Designing a minibinder against a DUF7660 protein

A tryptophan sits on a helix at the site addressed here, among tyrosines, small residues and several charged side chains. It belongs to a bacterial DUF7660 domain-containing protein, the target of an 89-residue minibinder. All structures and binding changes below are computed, with nothing measured in the lab.

Target: MSTADPRAIRSREDLAQFVRSLAKDLKQQPEAWENADLGSFLDAMSAWIEDMDGYYVNRGEVVPPQPEWRTLAEILTAARVYE

Starting binder: GLSPKDLFKVKTINGKKYLVIPINKKGNKFYIPVSSDEDLSDEEIIEIAEEYVKNGGELPSPDDEELTIEEFARYRNRFFRRRRRRLRR

Predicted structure:
């Protein structure tokens, strides 16, 4: 249930539900999160936002010129594990 | 025997440096973003990558468009982990 694909997030309602599912996942599987506290999560989020163009380039996708709802979900997904 | 001069390159795209690794013969490349914390020179970036391989690290060999965020993060974390960041908040 907490494993929704961030690439399927297309609306603000989708994103709100996605964020709720991440909160549940943190409670149920904290060991799967490299960045399980707020400080490390925010640090990872910042680092991903700086680095994320590489992800899209490596996938052969256009780097988003502006953030979309999907982009926000992807940032949150990455912040769990990016160091 | 390593052919090191062709293995690692550094490229700057929109002001961001990447370690560039060729991953197949068709000219496809894998881009690993370099941590902005340290202002690394191109030579220092390549030295980090060479040391990683020298210490037994395996090069990333991801396929195509199925690269997940978690896989990308794990490959990047192998080279340029923000060690100081983990000791601070």
């Amino acid at each position: 249930m907490s494993t929704a694909d961030p690439r399927a997030i297309r609306s603000r309602e989708d994103l709100a539900q996605f964020v709720r599912s991440l909160a549940k996942d943190l409670k149920q599987q904290p060991e799967a999160w490299e960045n399980a506290d707020l400080g490390s999560f925010l640090d990872a989020m910042s680092a991903w936002i700086e680095d994320m163009d590489g992800y899209y380039v490596n996938r052969g996708e256009v780097v988003p010129p502006q953030p979309e709802w999907r982009t926000l979900a992807e940032i949150l997904t990455a912040a769990r594990v990016y160091e | 025997g390593l052919s090191p001069k062709d293995l690692f390159k550094v490229k700057t795209i929109n002001g961001k440096k990447y370690l560039v690794i060729p991953i197949n013969k068709k000219g496809n490349k894998f881009y690993i973003p370099v941590s902005s914390d340290e202002d690394l020179s191109d030579e220092e970036i390549i030295e980090i990558a060479e040391e990683y391989v020298k210490n037994g690290g395996e090069l990333p060999s991801p396929d195509d468009e199925e690269l997940t965020i978690e896989e990308f993060a794990r490959y990047r974390n192998r080279f340029f982990r923000r060690r100081r960041r983990r000791l601070r908040r």

Each design mutates the incumbent, the best binder so far, and is compared with it. Mutations carry forward only when a design becomes the incumbent.

The first design makes R85L and R86L in the binder's tail, where R85 rests against target E83 and R86 grazes target E34. Where these are made, predicted affinity is preserved. L85 only brushes E83 and L86 has no lasting partner, so both charges seem dispensable.

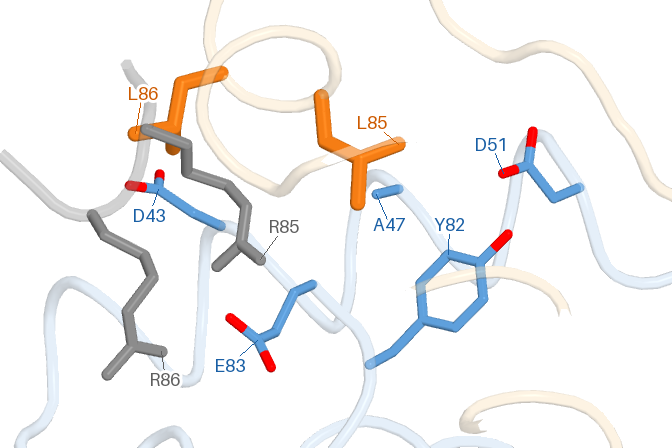
R85L and R86L near target Y82 and E83, with the old binder overlaid on the new pose, old side chains gray, new ones orange and target residues blue. The close-ups each come from a single predicted structure, whose polar contacts are dashed; the description keeps to bonds found in a majority of the models.

E66N changes a glutamate in binder helix 2 that skims target R59. Once it is introduced, the design is modelled as neither tighter nor weaker. Asparagine skims R59 too, suggesting that the charge contributes little.

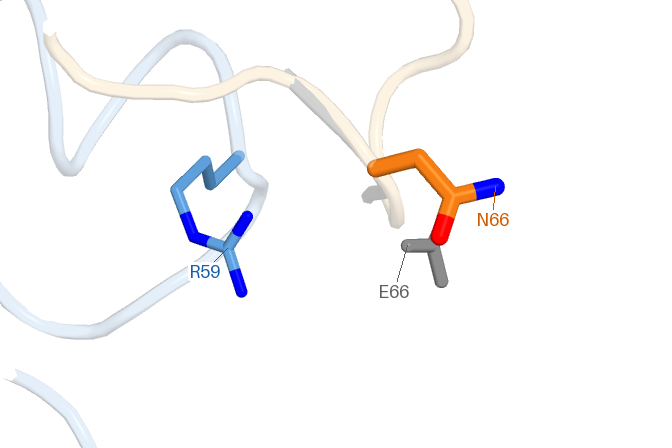
E66N beside target R59.

R88I replaces a tail arginine with no stable target contact. The result is likely on par with the incumbent. Isoleucine also finds no partner, and binder E65 loses its backbone hydrogen bond to target R59 at no apparent cost.

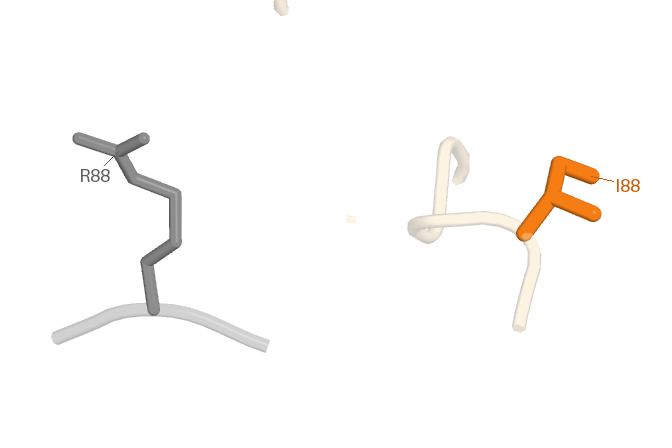
R88I, with the old binder overlaid on the new pose and no target residue near enough to draw.

R76L alters binder helix 3, where the arginine forms a salt bridge with target D51 and both hydrogen-bonds to and lies against target Y82. With this mutation, predicted affinity falls sharply. No reliable binding arrangement emerges. Leucine is shorter and cannot donate a side-chain hydrogen bond, so it probably cannot serve this polar, aromatic patch.

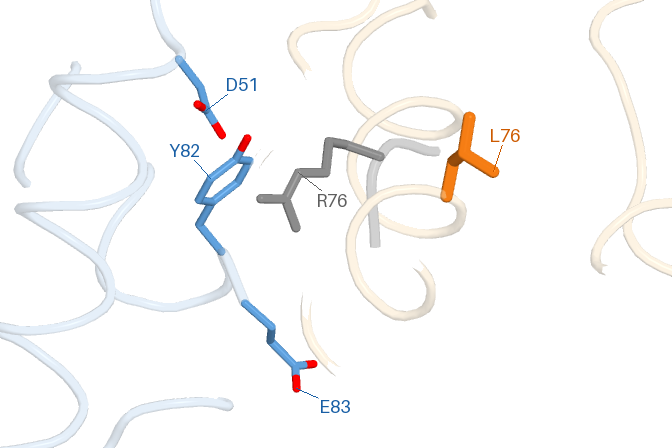
R76L overlaid on the earlier pose, with target D51, Y82 and E83.

R85N and R86N revisit the tail arginines near target E83 and E34. Once they are introduced, computed binding is neither tighter nor weaker. Neither asparagine holds a contact. Since polar and hydrophobic replacements both pass, these positions probably lie outside the working interface.

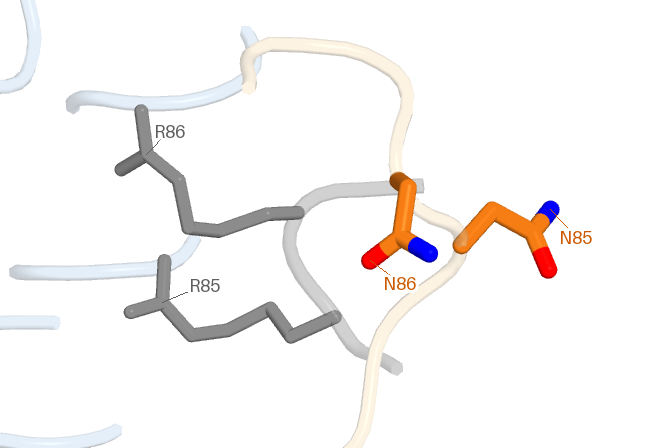
R85N and R86N, with the old binder overlaid on the new pose and no target residue near enough to draw.

F30M and L67Y come together. Binder F30, on strand 3, packs against target N58, while loop residue L67 leans on target R59 and makes a backbone hydrogen bond with it. This is likely a poorer binder than the incumbent. M30 hardly reaches N58, Y67 keeps only the hydrogen bond, and binder K16 loses its salt bridge to target D51. Looser packing may be responsible, though the pair cannot show which mutation matters.

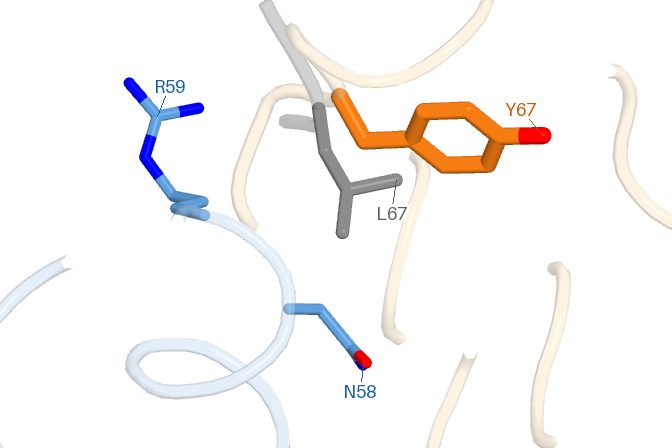
L67Y with target N58 and R59.

E70M removes a helix 3 glutamate that pairs with target R80. Where it is made, expected affinity holds. Methionine settles against target V81, and this hydrophobic contact may offset the lost salt bridge.

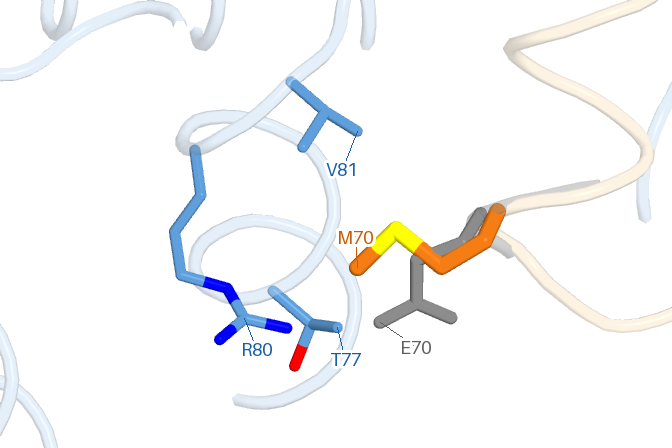
E70M with target T77, R80 and V81.

T68L changes the loop residue just before helix 3, which grazes target Y55. The binder is predicted to become neither tighter nor weaker. Leucine brushes only target R7 and Y55, consistent with a position on the rim.

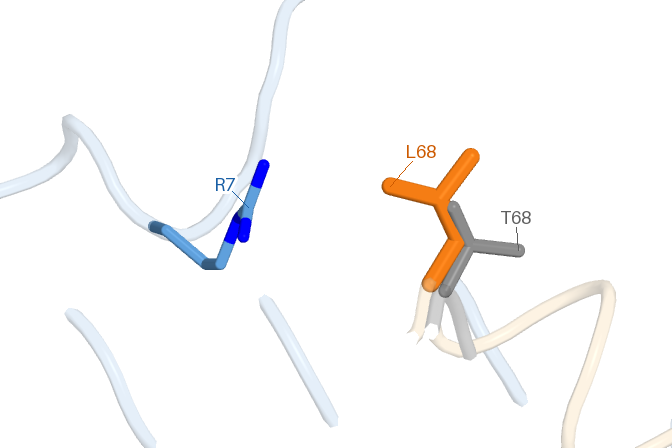
T68L near target R7.

F30N and L67D replace the binder side chains resting on target N58 and R59. The design is likely a far poorer binder than the incumbent. D67 gains a salt bridge with R59, but N30 scarcely meets N58, the binder shifts, and its K16 trades target D51 for D53. The new charge pair apparently cannot make up for removing two hydrophobic side chains.

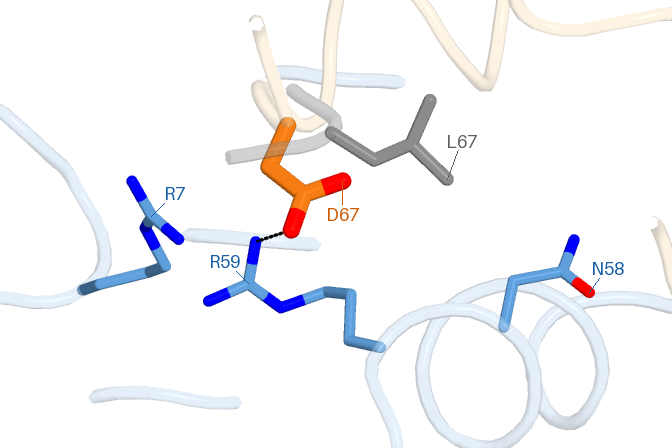
L67D with target R7, N58 and R59.

L67Y is next made alone, replacing the leucine against target R59. Here predicted affinity is preserved. Tyrosine keeps the backbone hydrogen bond and spreads over target Y55, N58 and R59. The earlier loss with F30M therefore points to that mutation or to the combination. A phenyl ring may simply cover N58 better.

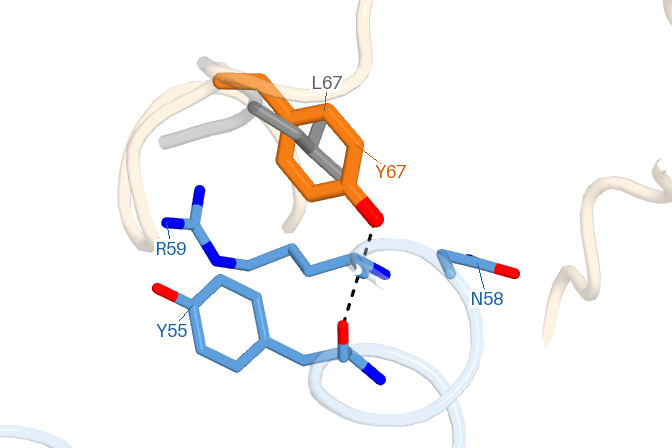
L67Y with target Y55, N58 and R59.

I13L and I69P follow. Binder I13, on strand 1, has no lasting target contact, whereas I69, at the start of helix 3, nestles among target W48, Y55, E74, T77 and A78. Once both are introduced, the design is a tighter binder by prediction and becomes the incumbent. L13 stays clear of the target. P69 retains W48, Y55 and E74 and reaches target P6, while binder K16 adds a salt bridge to target E50 and binder E66 a backbone hydrogen bond to target R7. Proline suits helix starts and aromatic neighbours, but neither mutation is isolated. Binder R76 also loses its D51 salt bridge, so that pairing alone is unlikely to explain the R76L result.

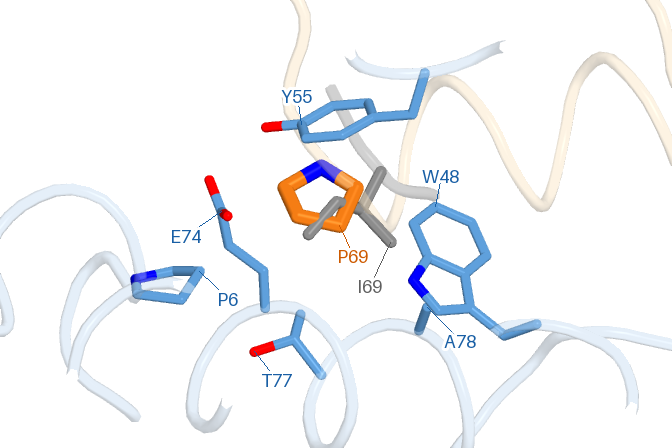
I69P with target P6, W48, Y55, E74, T77 and A78.

K16P and N77S alter separate patches. Binder K16, on strand 2, pairs with target E50 and D51, and binder N77, on helix 3, hydrogen-bonds to the backbone of target V81 and E83. This is likely a much poorer binder than the incumbent, and it has no dependable modelled position. Proline removes the charge and may disrupt the strand, while serine may be too short to reach its partners.

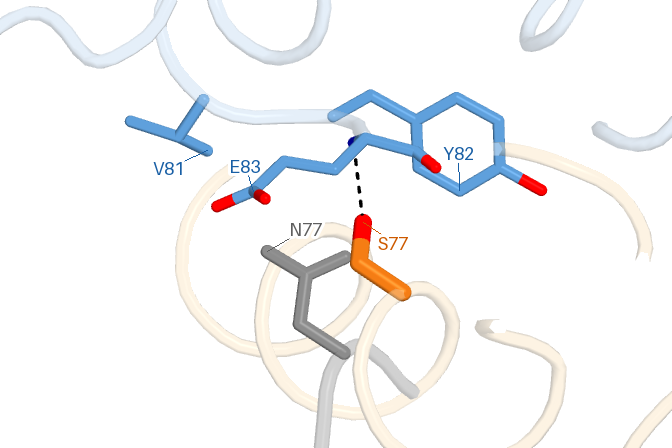
N77S with target V81, Y82 and E83.

P69W replaces the proline lying against target P6, W48, Y55 and E74. Where it is made, predicted affinity drops steeply. Tryptophan keeps W48 and Y55 but extends toward target T77, A78, R80 and V81, and the binder's salt bridges to target E50 and R80 disappear. The ring is probably too bulky to fit without displacing its neighbours.

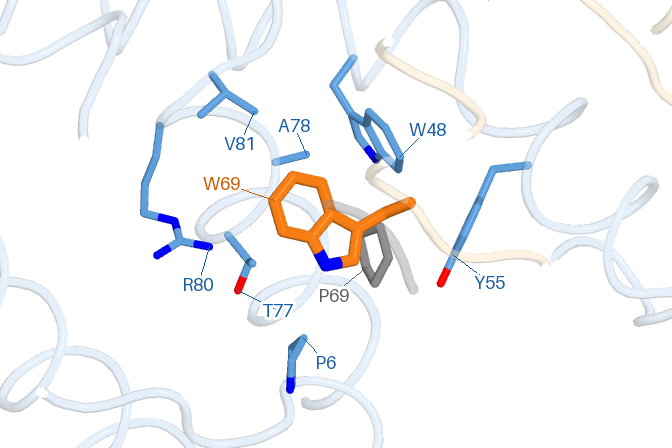
P69W with target P6, W48, Y55, T77, A78, R80 and V81.

F72D and R81V are combined. Binder F72, on helix 3, covers target W48, G54 and Y55, and tail residue R81 pairs with target E83. Once they are introduced, the binder is expected to be far weaker. D72 hydrogen-bonds to target N58 but puts a charge against the aromatic rings, and V81 in the binder finds no partner. Burying an aspartate is a plausible cause, though the lost salt bridge may contribute.

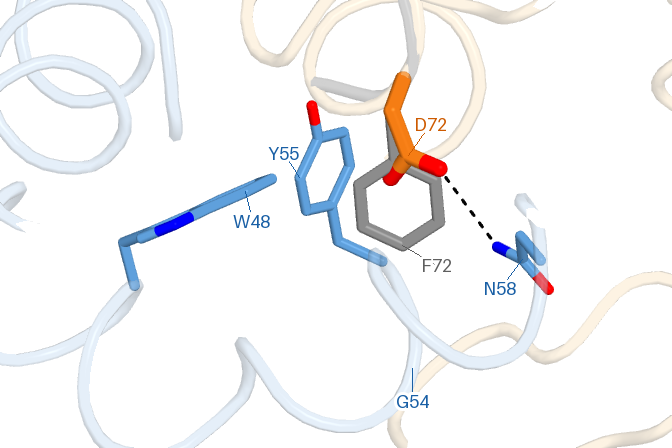
F72D with target W48, G54, Y55 and N58.

E70N again replaces the partner of target R80. The result is likely a poorer binder than the incumbent. Asparagine touches target V81, as methionine did in the starting background, but being small and polar it may compensate less well for the salt bridge.

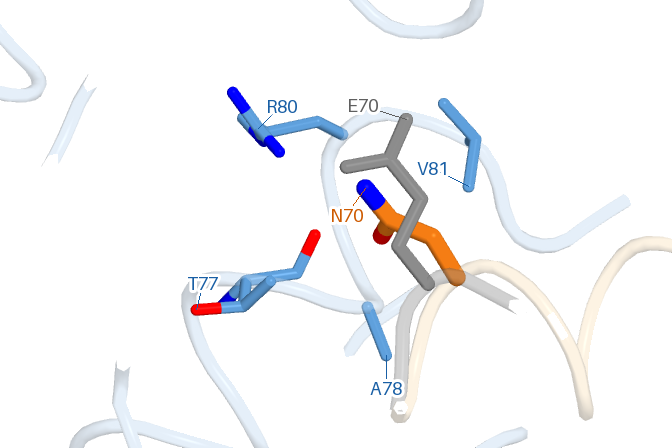
E70N with target T77, A78, R80 and V81.

L67P and T68S change the binder loop, where L67 rests on target Y55 and R59 and T68 skims target R7 and Y55. With both made, computed affinity is preserved. P67 gives up the packing but keeps the backbone hydrogen bond to R59, and S68 stays peripheral. Side-chain bulk thus seems optional here.

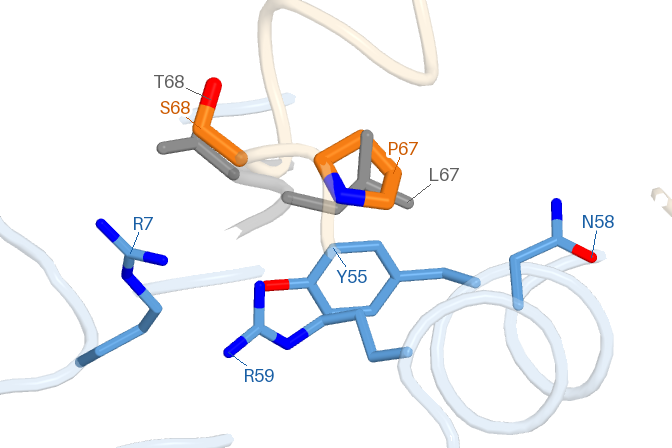
L67P and T68S with target R7, Y55, N58 and R59.

P69I and N77D replace the proline beside target W48 and Y55 and the asparagine bonded to target V81 and E83. The modelled binder becomes neither tighter nor weaker. I69 regains its original contacts, and D77 holds none. Neither P69 nor N77 looks indispensable, which shifts suspicion toward K16P in the earlier pair.

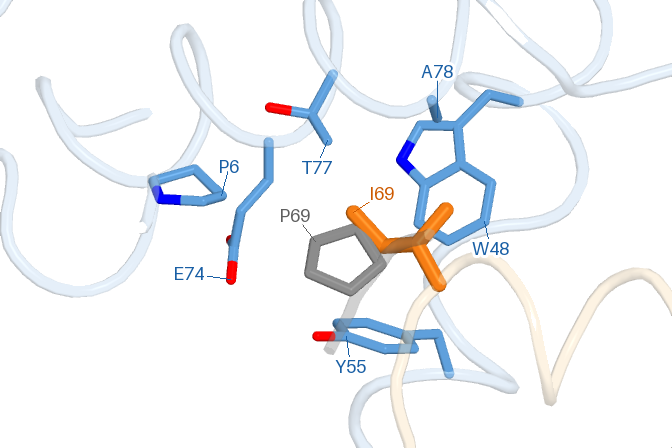
P69I with target P6, W48, Y55, E74, T77 and A78.

D64E and P69M change a helix 2 aspartate with no stable target contact and the same proline by target W48 and Y55. The design is likely on par with the incumbent. E64 remains free, and methionine contacts the same residues as isoleucine, suggesting that the pocket accepts various medium-sized hydrophobic side chains.

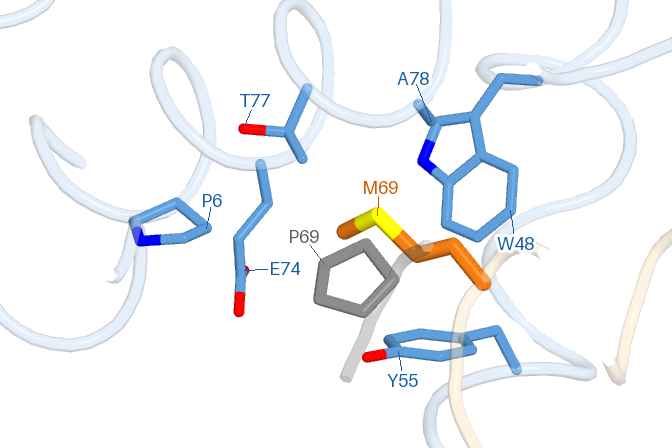
P69M with target P6, W48, Y55, E74, T77 and A78.

E66N returns, now replacing a glutamate that makes a backbone hydrogen bond with target R7. Where it is made, predicted affinity climbs, and the design becomes the incumbent. N66 makes its backbone hydrogen bond with target R59 instead. That swap does not clearly explain the gain, but the neutral result earlier suggests that the effect depends on I13L, I69P or both.

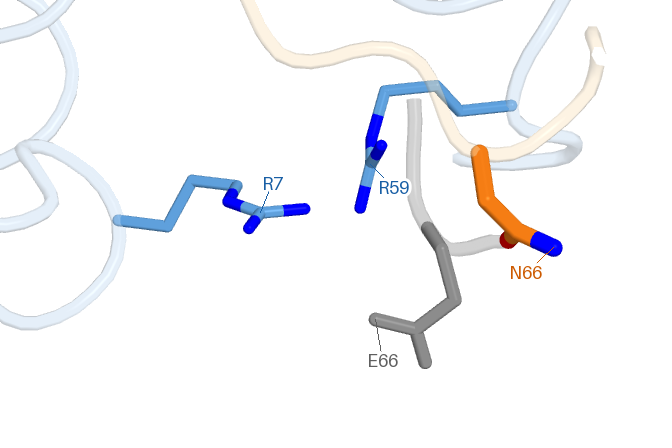
E66N with target R7 and R59.

The best design overall carries I13L, E66N and I69P, and is predicted to bind far better than the start, with a confidently modelled interface.

Final binder: GLSPKDLFKVKTLNGKKYLVIPINKKGNKFYIPVSSDEDLSDEEIIEIAEEYVKNGGELPSPDDENLTPEEFARYRNRFFRRRRRRLRR

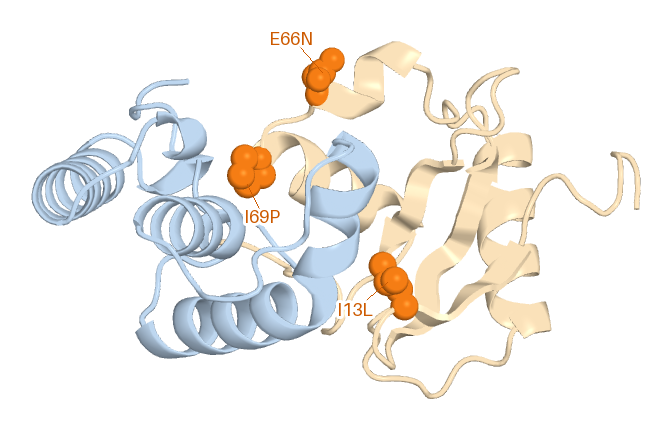
The final complex, with the target pale blue, the binder pale orange and side chains that differ from the start as orange spheres.

The predictions favor a hydrophobic centre over target W48 and Y55, with proline, isoleucine or methionine at binder position 69 and phenylalanine at 72. Around it, they favor binder R76 against target Y82, F30 against target N58, and K16 facing target E50 and D51, although the evidence for F72, F30 and K16 comes from paired mutations. Position 70 does best with glutamate for target R80 or, in the starting background, methionine for target V81. The binder's backbone at 66 and 67 meets target R59, with asparagine preferred at 66 in the final background, while positions 68, 85, 86 and 88 are tolerant. The predictions argue against tryptophan at 69, leucine at 76 and asparagine at 70 and, less certainly, against a charge at 72, proline at 16 or losing the ring at 30.